The target was a cold-shock protein from a Magnetococcales bacterium, with the sequence: MTKGIVKWFCANKGYGFIEPIDPEGSADIFIHLTAVERSGYDQLEKGQEVLFTLEDDPRKGRKSIVSVEVV

The starting antibody Fv, numbered sequentially along each chain, was: VH: EVQLVESGGGLVQPDGSLRLSCAVSGYSFDYNYRMNWIRQAPGKGLEWVASVAKTGLTFYNPSVKGRITISRDDSKNTFYLQMNSLRAEDTAVYYCARGPQPSRPQDFAVWGQGTLVTVSS VL: DIQLTQSPSSLSASVGDRVTITCRASQSVTRGSNKFLNWYQQKPGKAPKLLIYAASTLQSGVPSRFSGSGSGTDFTLTISSLQPEDFATYYCQQGYSNLSTFGQGTKVEIK

All structures and binding outcomes described here were computed, not measured.

The first trial put tyrosine in place of heavy Ala53 and lysine in place of heavy Phe59, and the variant was expected to bind far more weakly than the starting design, which stayed the incumbent. The alanine had rested against target Glu37, which the phenylalanine only grazed. The variant could not be placed reliably, so crowding by the tyrosine was only a possible cause.

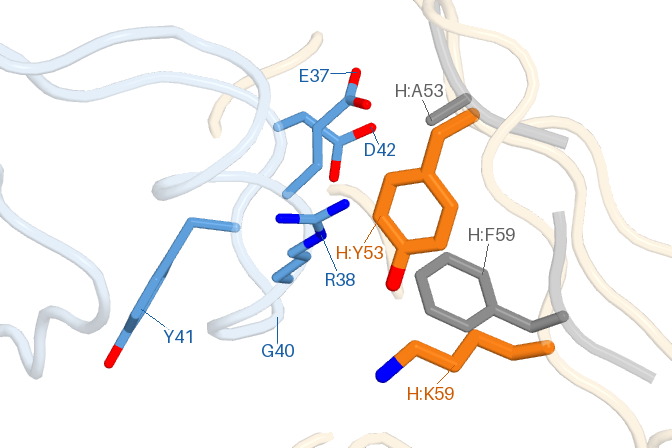
Tyrosine in place of heavy Ala53 and lysine in place of heavy Phe59, with old side chains gray, new ones orange and target residues, including Glu37 and Arg38, blue. The close-ups each come from a single predicted structure, whose polar contacts are dashed; the text goes by what most predictions agree on, which may be fewer bonds.

With asparagine in place of heavy Pro102 and tyrosine in place of light Asn98, binding was predicted to be severely compromised. The proline had lain against target Asp42 and Gln43, sharing a main-chain hydrogen bond with the former, and light Asn98 had bonded to the backbone of target Arg38. No dependable complex emerged; a looser loop or the added bulk could have been responsible.

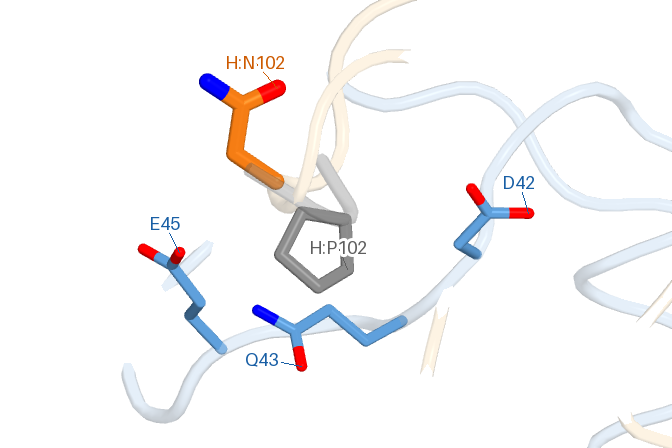
Asparagine in place of heavy Pro102, with target Asp42, Gln43 and Glu45.

Lysine in place of both light Arg31 and light Asn98 was forecast to weaken binding greatly. The arginine had leaned on target Glu69. Lysine kept that positive charge, but may have been a poor substitute for the flat guanidinium group or for the asparagine's short amide. The modelled arrangement was too uncertain to say.

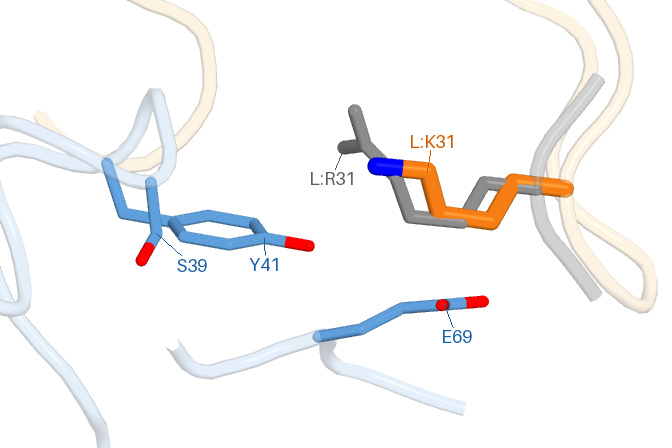
Lysine in place of light Arg31, with target Ser39, Tyr41 and Glu69.

Set against the incumbent, a variant with lysine in place of heavy Arg34 and glutamate in place of light Asn98 was computed to bind much more weakly. The arginine had formed a salt bridge with target Asp42 and a hydrogen bond to the backbone of target Glu37. Lysine may have been unable to do both, although the paired mutations and the lack of a trustworthy structure left the cause open.

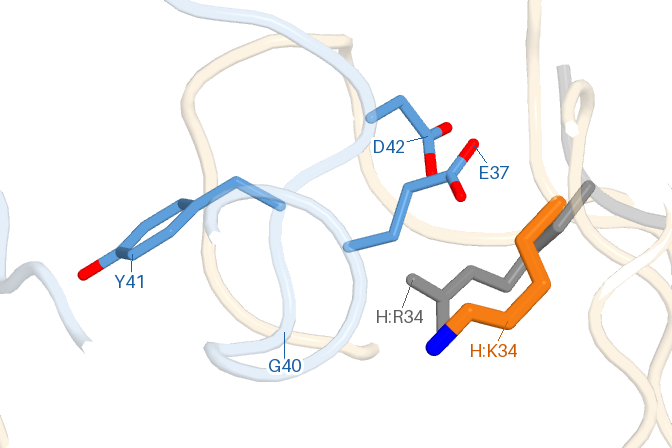
Lysine in place of heavy Arg34, with target Glu37, Tyr41 and Asp42.

The next trial combined arginine in place of heavy Asp30, tryptophan in place of heavy Tyr33, glutamate in place of heavy Ser103 and serine in place of light Gly32, and modelling suggested far poorer binding. None of the original residues had done more than brush the target, and the variant had no reliable placement, so the contacts did not explain the loss.

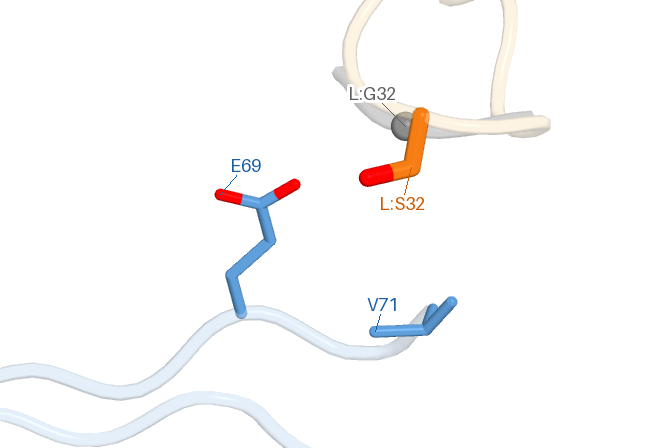
Serine in place of light Gly32, laid onto the earlier design's pose, with target Glu69 and Val71.

The predicted effect of arginine in place of heavy Lys54 and leucine in place of light Gly32 was an improvement, and this variant became the incumbent. The arginine kept the lysine's contacts with target Leu33 and Glu37 and added hydrogen bonds to target Asn12 and the backbone of target Ala11. The leucine settled against target Leu51 and Val71, a nonpolar patch that glycine had left unused. Either mutation, or both, could have supplied the gain.

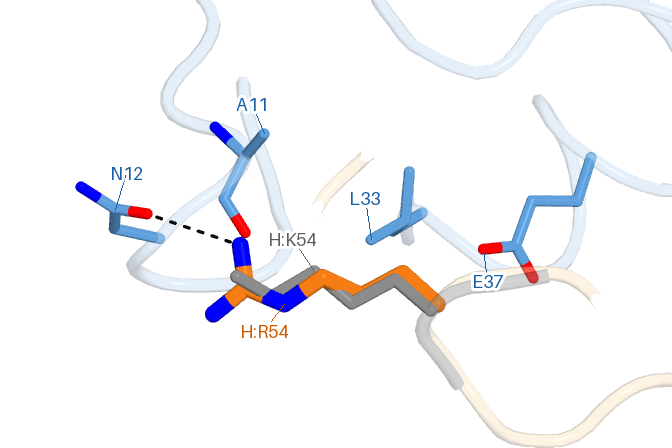
Arginine in place of heavy Lys54, with target Ala11, Asn12, Leu33 and Glu37.

A variant with glutamine in place of heavy Arg34 was expected to bind far more weakly than the new incumbent. No credible bound structure was obtained. Neutral glutamine could not reproduce the salt bridge to target Asp42, and as the only mutation it implied that the arginine was central to the interface.

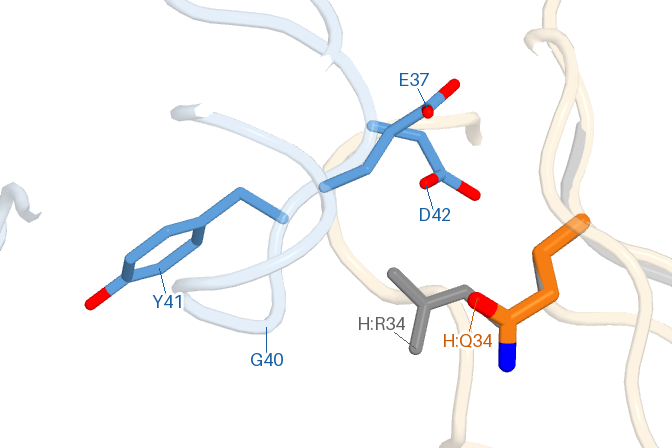
Glutamine in place of heavy Arg34, laid onto the earlier design's pose, with target Glu37 and Asp42.

With isoleucine in place of heavy Leu57 and aspartate in place of light Asn98, binding was predicted to be badly compromised. The isoleucine still met target Arg38 but exchanged target Glu37 for Thr34, and heavy Arg54 came away from target Leu33. The aspartate lost the bond to the backbone of target Arg38, plausibly because a carboxylate cannot donate a hydrogen bond as an amide can.

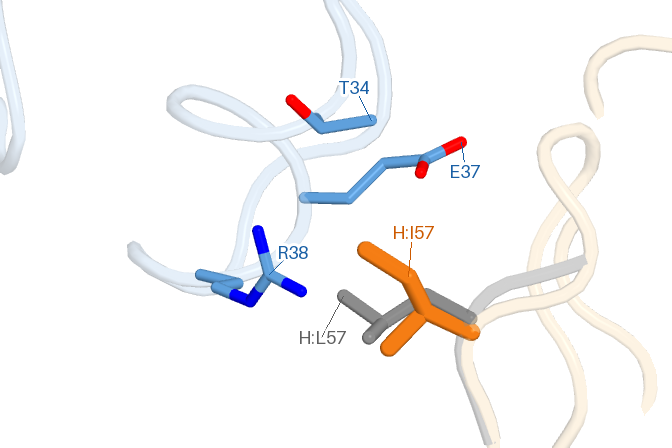
Isoleucine in place of heavy Leu57, with target Thr34, Glu37 and Arg38.

Histidine in place of light Asn98 was forecast to weaken binding. It preserved the hydrogen bond to the backbone of target Arg38 and added packing against that residue, so the contacts did not account for the decline.

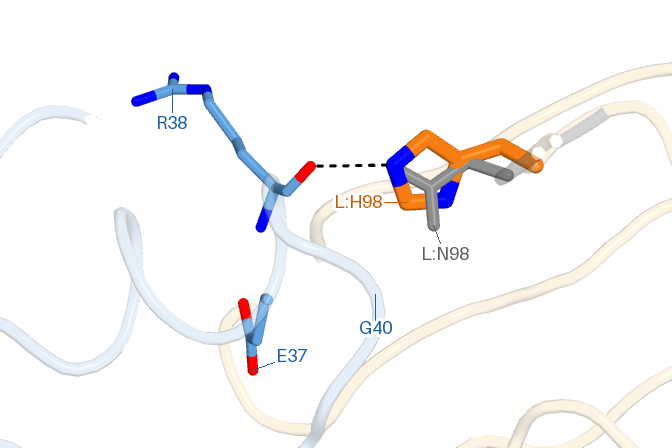
Histidine in place of light Asn98, with target Glu37, Arg38 and Gly40.

Compared with the incumbent, the variant with asparagine in place of heavy Arg54 was computed to bind less tightly. Packing against target Leu33 and the main-chain bond to target Glu37 survived, but the hydrogen bonds to target Ala11 and Asn12 disappeared. Asparagine was probably too short to reach that loop.

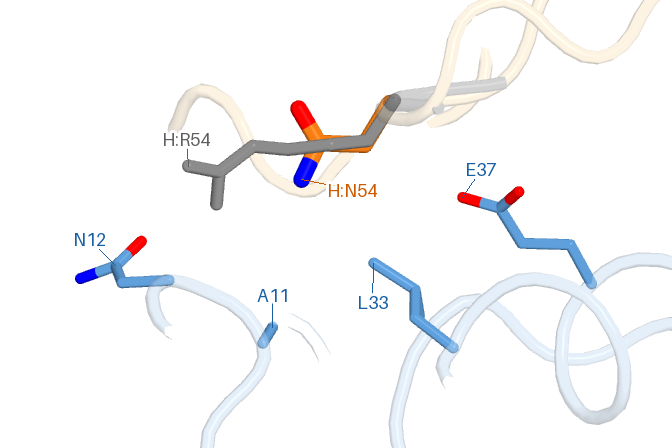
Asparagine in place of heavy Arg54, with target Ala11, Asn12, Leu33 and Glu37.

Modelling arginine in place of heavy Tyr33 suggested better binding, and the mutation was carried forward. Like the tyrosine, the arginine only skimmed target Asp42. Elsewhere, heavy Arg34 gained a hydrogen bond to the backbone of target Tyr41 and light Asn98 gained one to that of target Glu37, while heavy Pro102 stopped packing against target Asp42. The benefit may have come from these adjustments or from positive charge near an acidic residue.

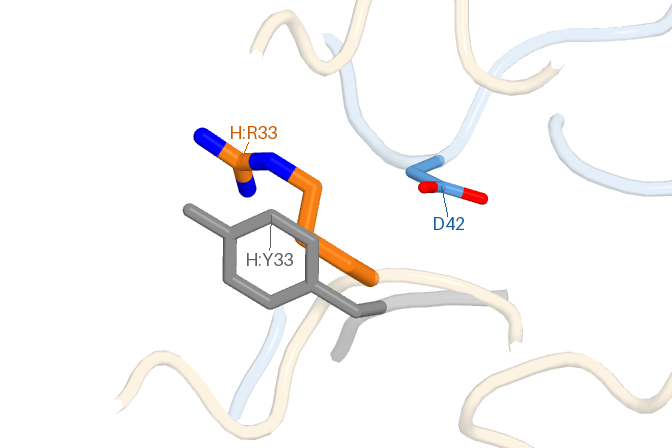
Arginine in place of heavy Tyr33, with target Asp42.

The predicted effect of serine in place of heavy Thr55, leucine in place of heavy Pro100, serine in place of heavy Gln101 and threonine in place of heavy Ser103 was an improvement, and all four were kept. Heavy Ser55 lost the threonine's packing against target Glu37 but retained both hydrogen bonds to it. Heavy Thr103 now pressed against target Tyr41, perhaps through its extra methyl group. Heavy Ser101 brushed target Asp42, heavy Leu100 made no lasting contact, and heavy Arg33 gained a salt bridge to target Asp42, while heavy Asn32 lost a hydrogen bond to target Gln43. No single mutation could be credited.

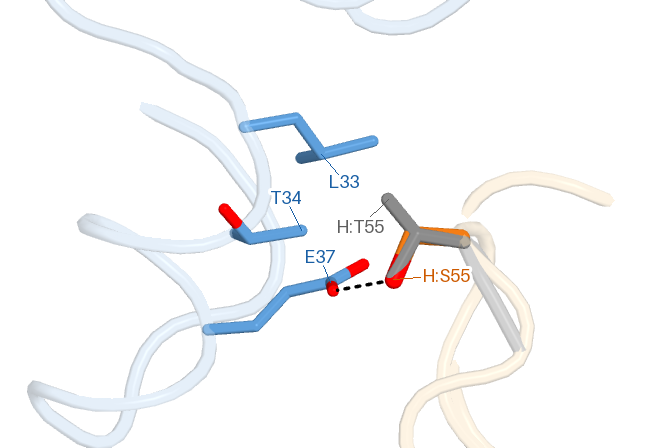
Serine in place of heavy Thr55, with target Leu33, Thr34 and Glu37.

A variant with isoleucine in place of heavy Asn32, valine in place of both heavy Arg33 and heavy Thr103, and asparagine in place of heavy Ala53 was expected to bind far more weakly than the incumbent. The replaced residues had contacted target Ala11, Asp42, Tyr41 and Glu37, respectively. With so much of the interface altered and no dependable structure, the loss could not be assigned.

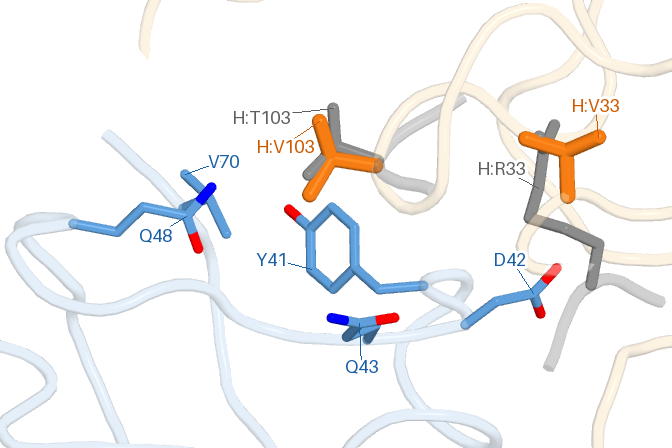
Valine in place of heavy Thr103 and heavy Arg33, with target Tyr41, Asp42 and Gln43.

With tyrosine in place of heavy Arg34, binding was predicted to be severely impaired. Tyrosine kept the packing and main-chain bond with target Asp42, but lost the salt bridge and the bonds to the backbone of target Glu37 and Tyr41. Heavy Arg33 also lost its salt bridge, and new contacts elsewhere did not compensate. Together with the glutamine and lysine trials, this suggested a need for arginine's combination of charge, reach and several hydrogen-bond donors.

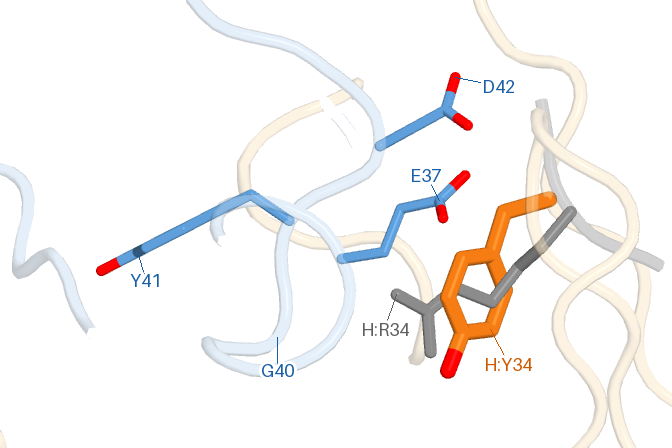
Tyrosine in place of heavy Arg34, with target Glu37, Tyr41 and Asp42.

Leucine in place of heavy Phe29 was forecast to leave binding about the same and was not adopted. Neither residue engaged the target consistently, which fitted the outcome.

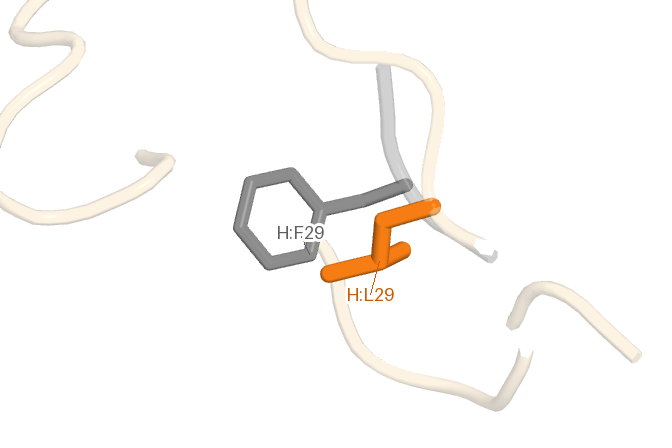
Leucine in place of heavy Phe29, with no target residue close enough to draw.

The variant with asparagine in place of heavy Ser101 and the incumbent were computed to bind about equally, so the incumbent stood. The serine's faint contact with target Asp42 vanished, as did the salt bridge from heavy Arg33, which suggested that this second bridge contributed little.

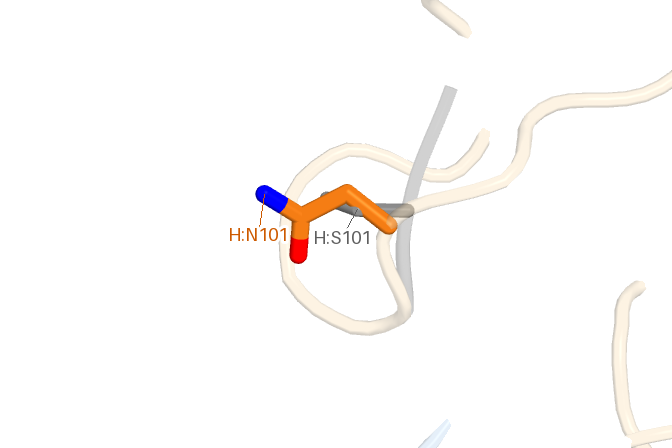
Asparagine in place of heavy Ser101, with no target residue near enough to show.

Modelling lysine in place of heavy Ser55 and valine in place of heavy Ser101 suggested far poorer binding. The lysine still touched target Leu33 but lost both hydrogen bonds to target Glu37, and the valine made no steady contact. Heavy Arg34 and light Leu32 also shed contacts, although heavy Asn32 regained its bond to target Gln43. Because heavy position 101 had tolerated asparagine, losing the small hydroxyl residue at heavy 55 seemed the likelier cause, though it was not isolated.

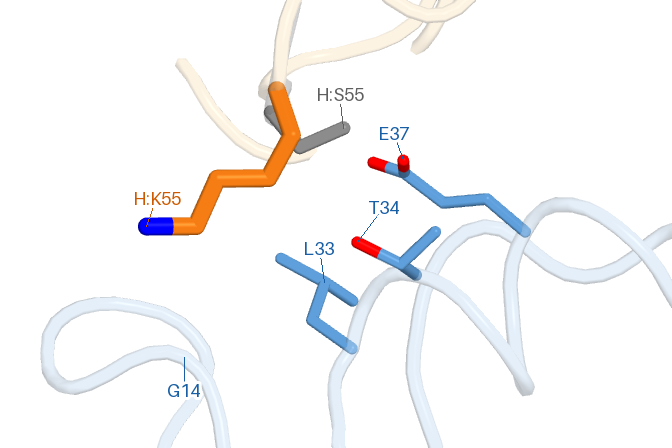
Lysine in place of heavy Ser55, with target Leu33, Thr34 and Glu37.

The predicted effect of glycine in place of heavy Met35 was roughly neutral, and the methionine was retained. Despite lying next to heavy Arg34, neither residue made lasting contact with the target.

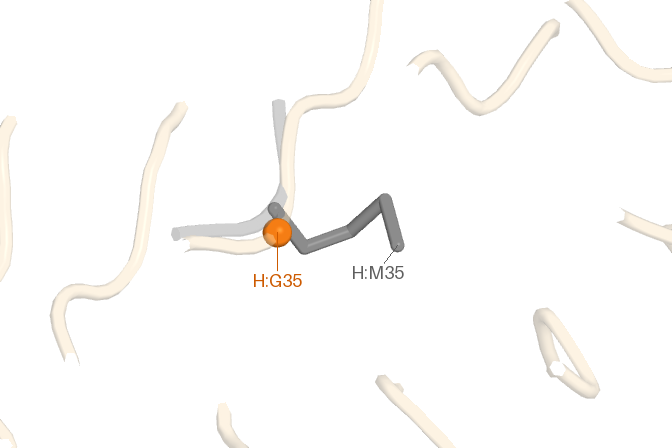
Glycine in place of heavy Met35, with no target residue close enough to draw.

The best design carried heavy Arg33, Arg54, Ser55, Leu100, Ser101 and Thr103, together with light Leu32. It had a confidently modelled interface and was predicted to bind far better than the starting design. Its sequence was: VH: EVQLVESGGGLVQPDGSLRLSCAVSGYSFDYNRRMNWIRQAPGKGLEWVASVARSGLTFYNPSVKGRITISRDDSKNTFYLQMNSLRAEDTAVYYCARGLSPTRPQDFAVWGQGTLVTVSS VL: DIQLTQSPSSLSASVGDRVTITCRASQSVTRLSNKFLNWYQQKPGKAPKLLIYAASTLQSGVPSRFSGSGSGTDFTLTISSLQPEDFATYYCQQGYSNLSTFGQGTKVEIK

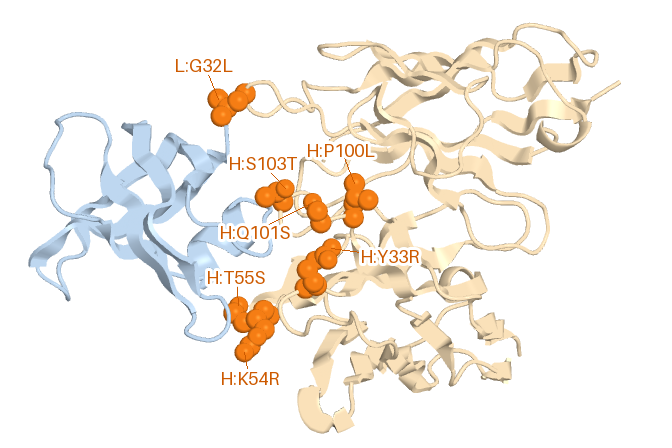
The whole final complex, with the target pale blue, the binder pale orange and side chains that differ from the start as orange spheres.

Overall, the predictions favored a binder that hydrogen-bonded to target Glu37, Asp42 and the backbone between them. Arginine at heavy 34 was the clearest requirement. A small hydroxyl residue at heavy 55 suited target Glu37, and asparagine at light 98 suited the backbone at target Glu37 and Arg38. Arginine was preferred to tyrosine at heavy 33 and to asparagine at heavy 54, although the bonds from heavy Arg54 to target Ala11 and Asn12 were absent from the final model. Around this polar center, light Leu32 covered target Leu51 and Val71, and heavy Thr103 met target Tyr41, though both arrived alongside other mutations.

The predictions disfavored every tested replacement of heavy Arg34 or light Asn98. On the weaker evidence of combined mutations, they also argued against enlarging heavy Ala53, replacing heavy Pro102 or Leu57, and putting lysine at heavy 55. The single mutations at heavy 29, 35 and 101, which had little or no contact with the target, made little difference.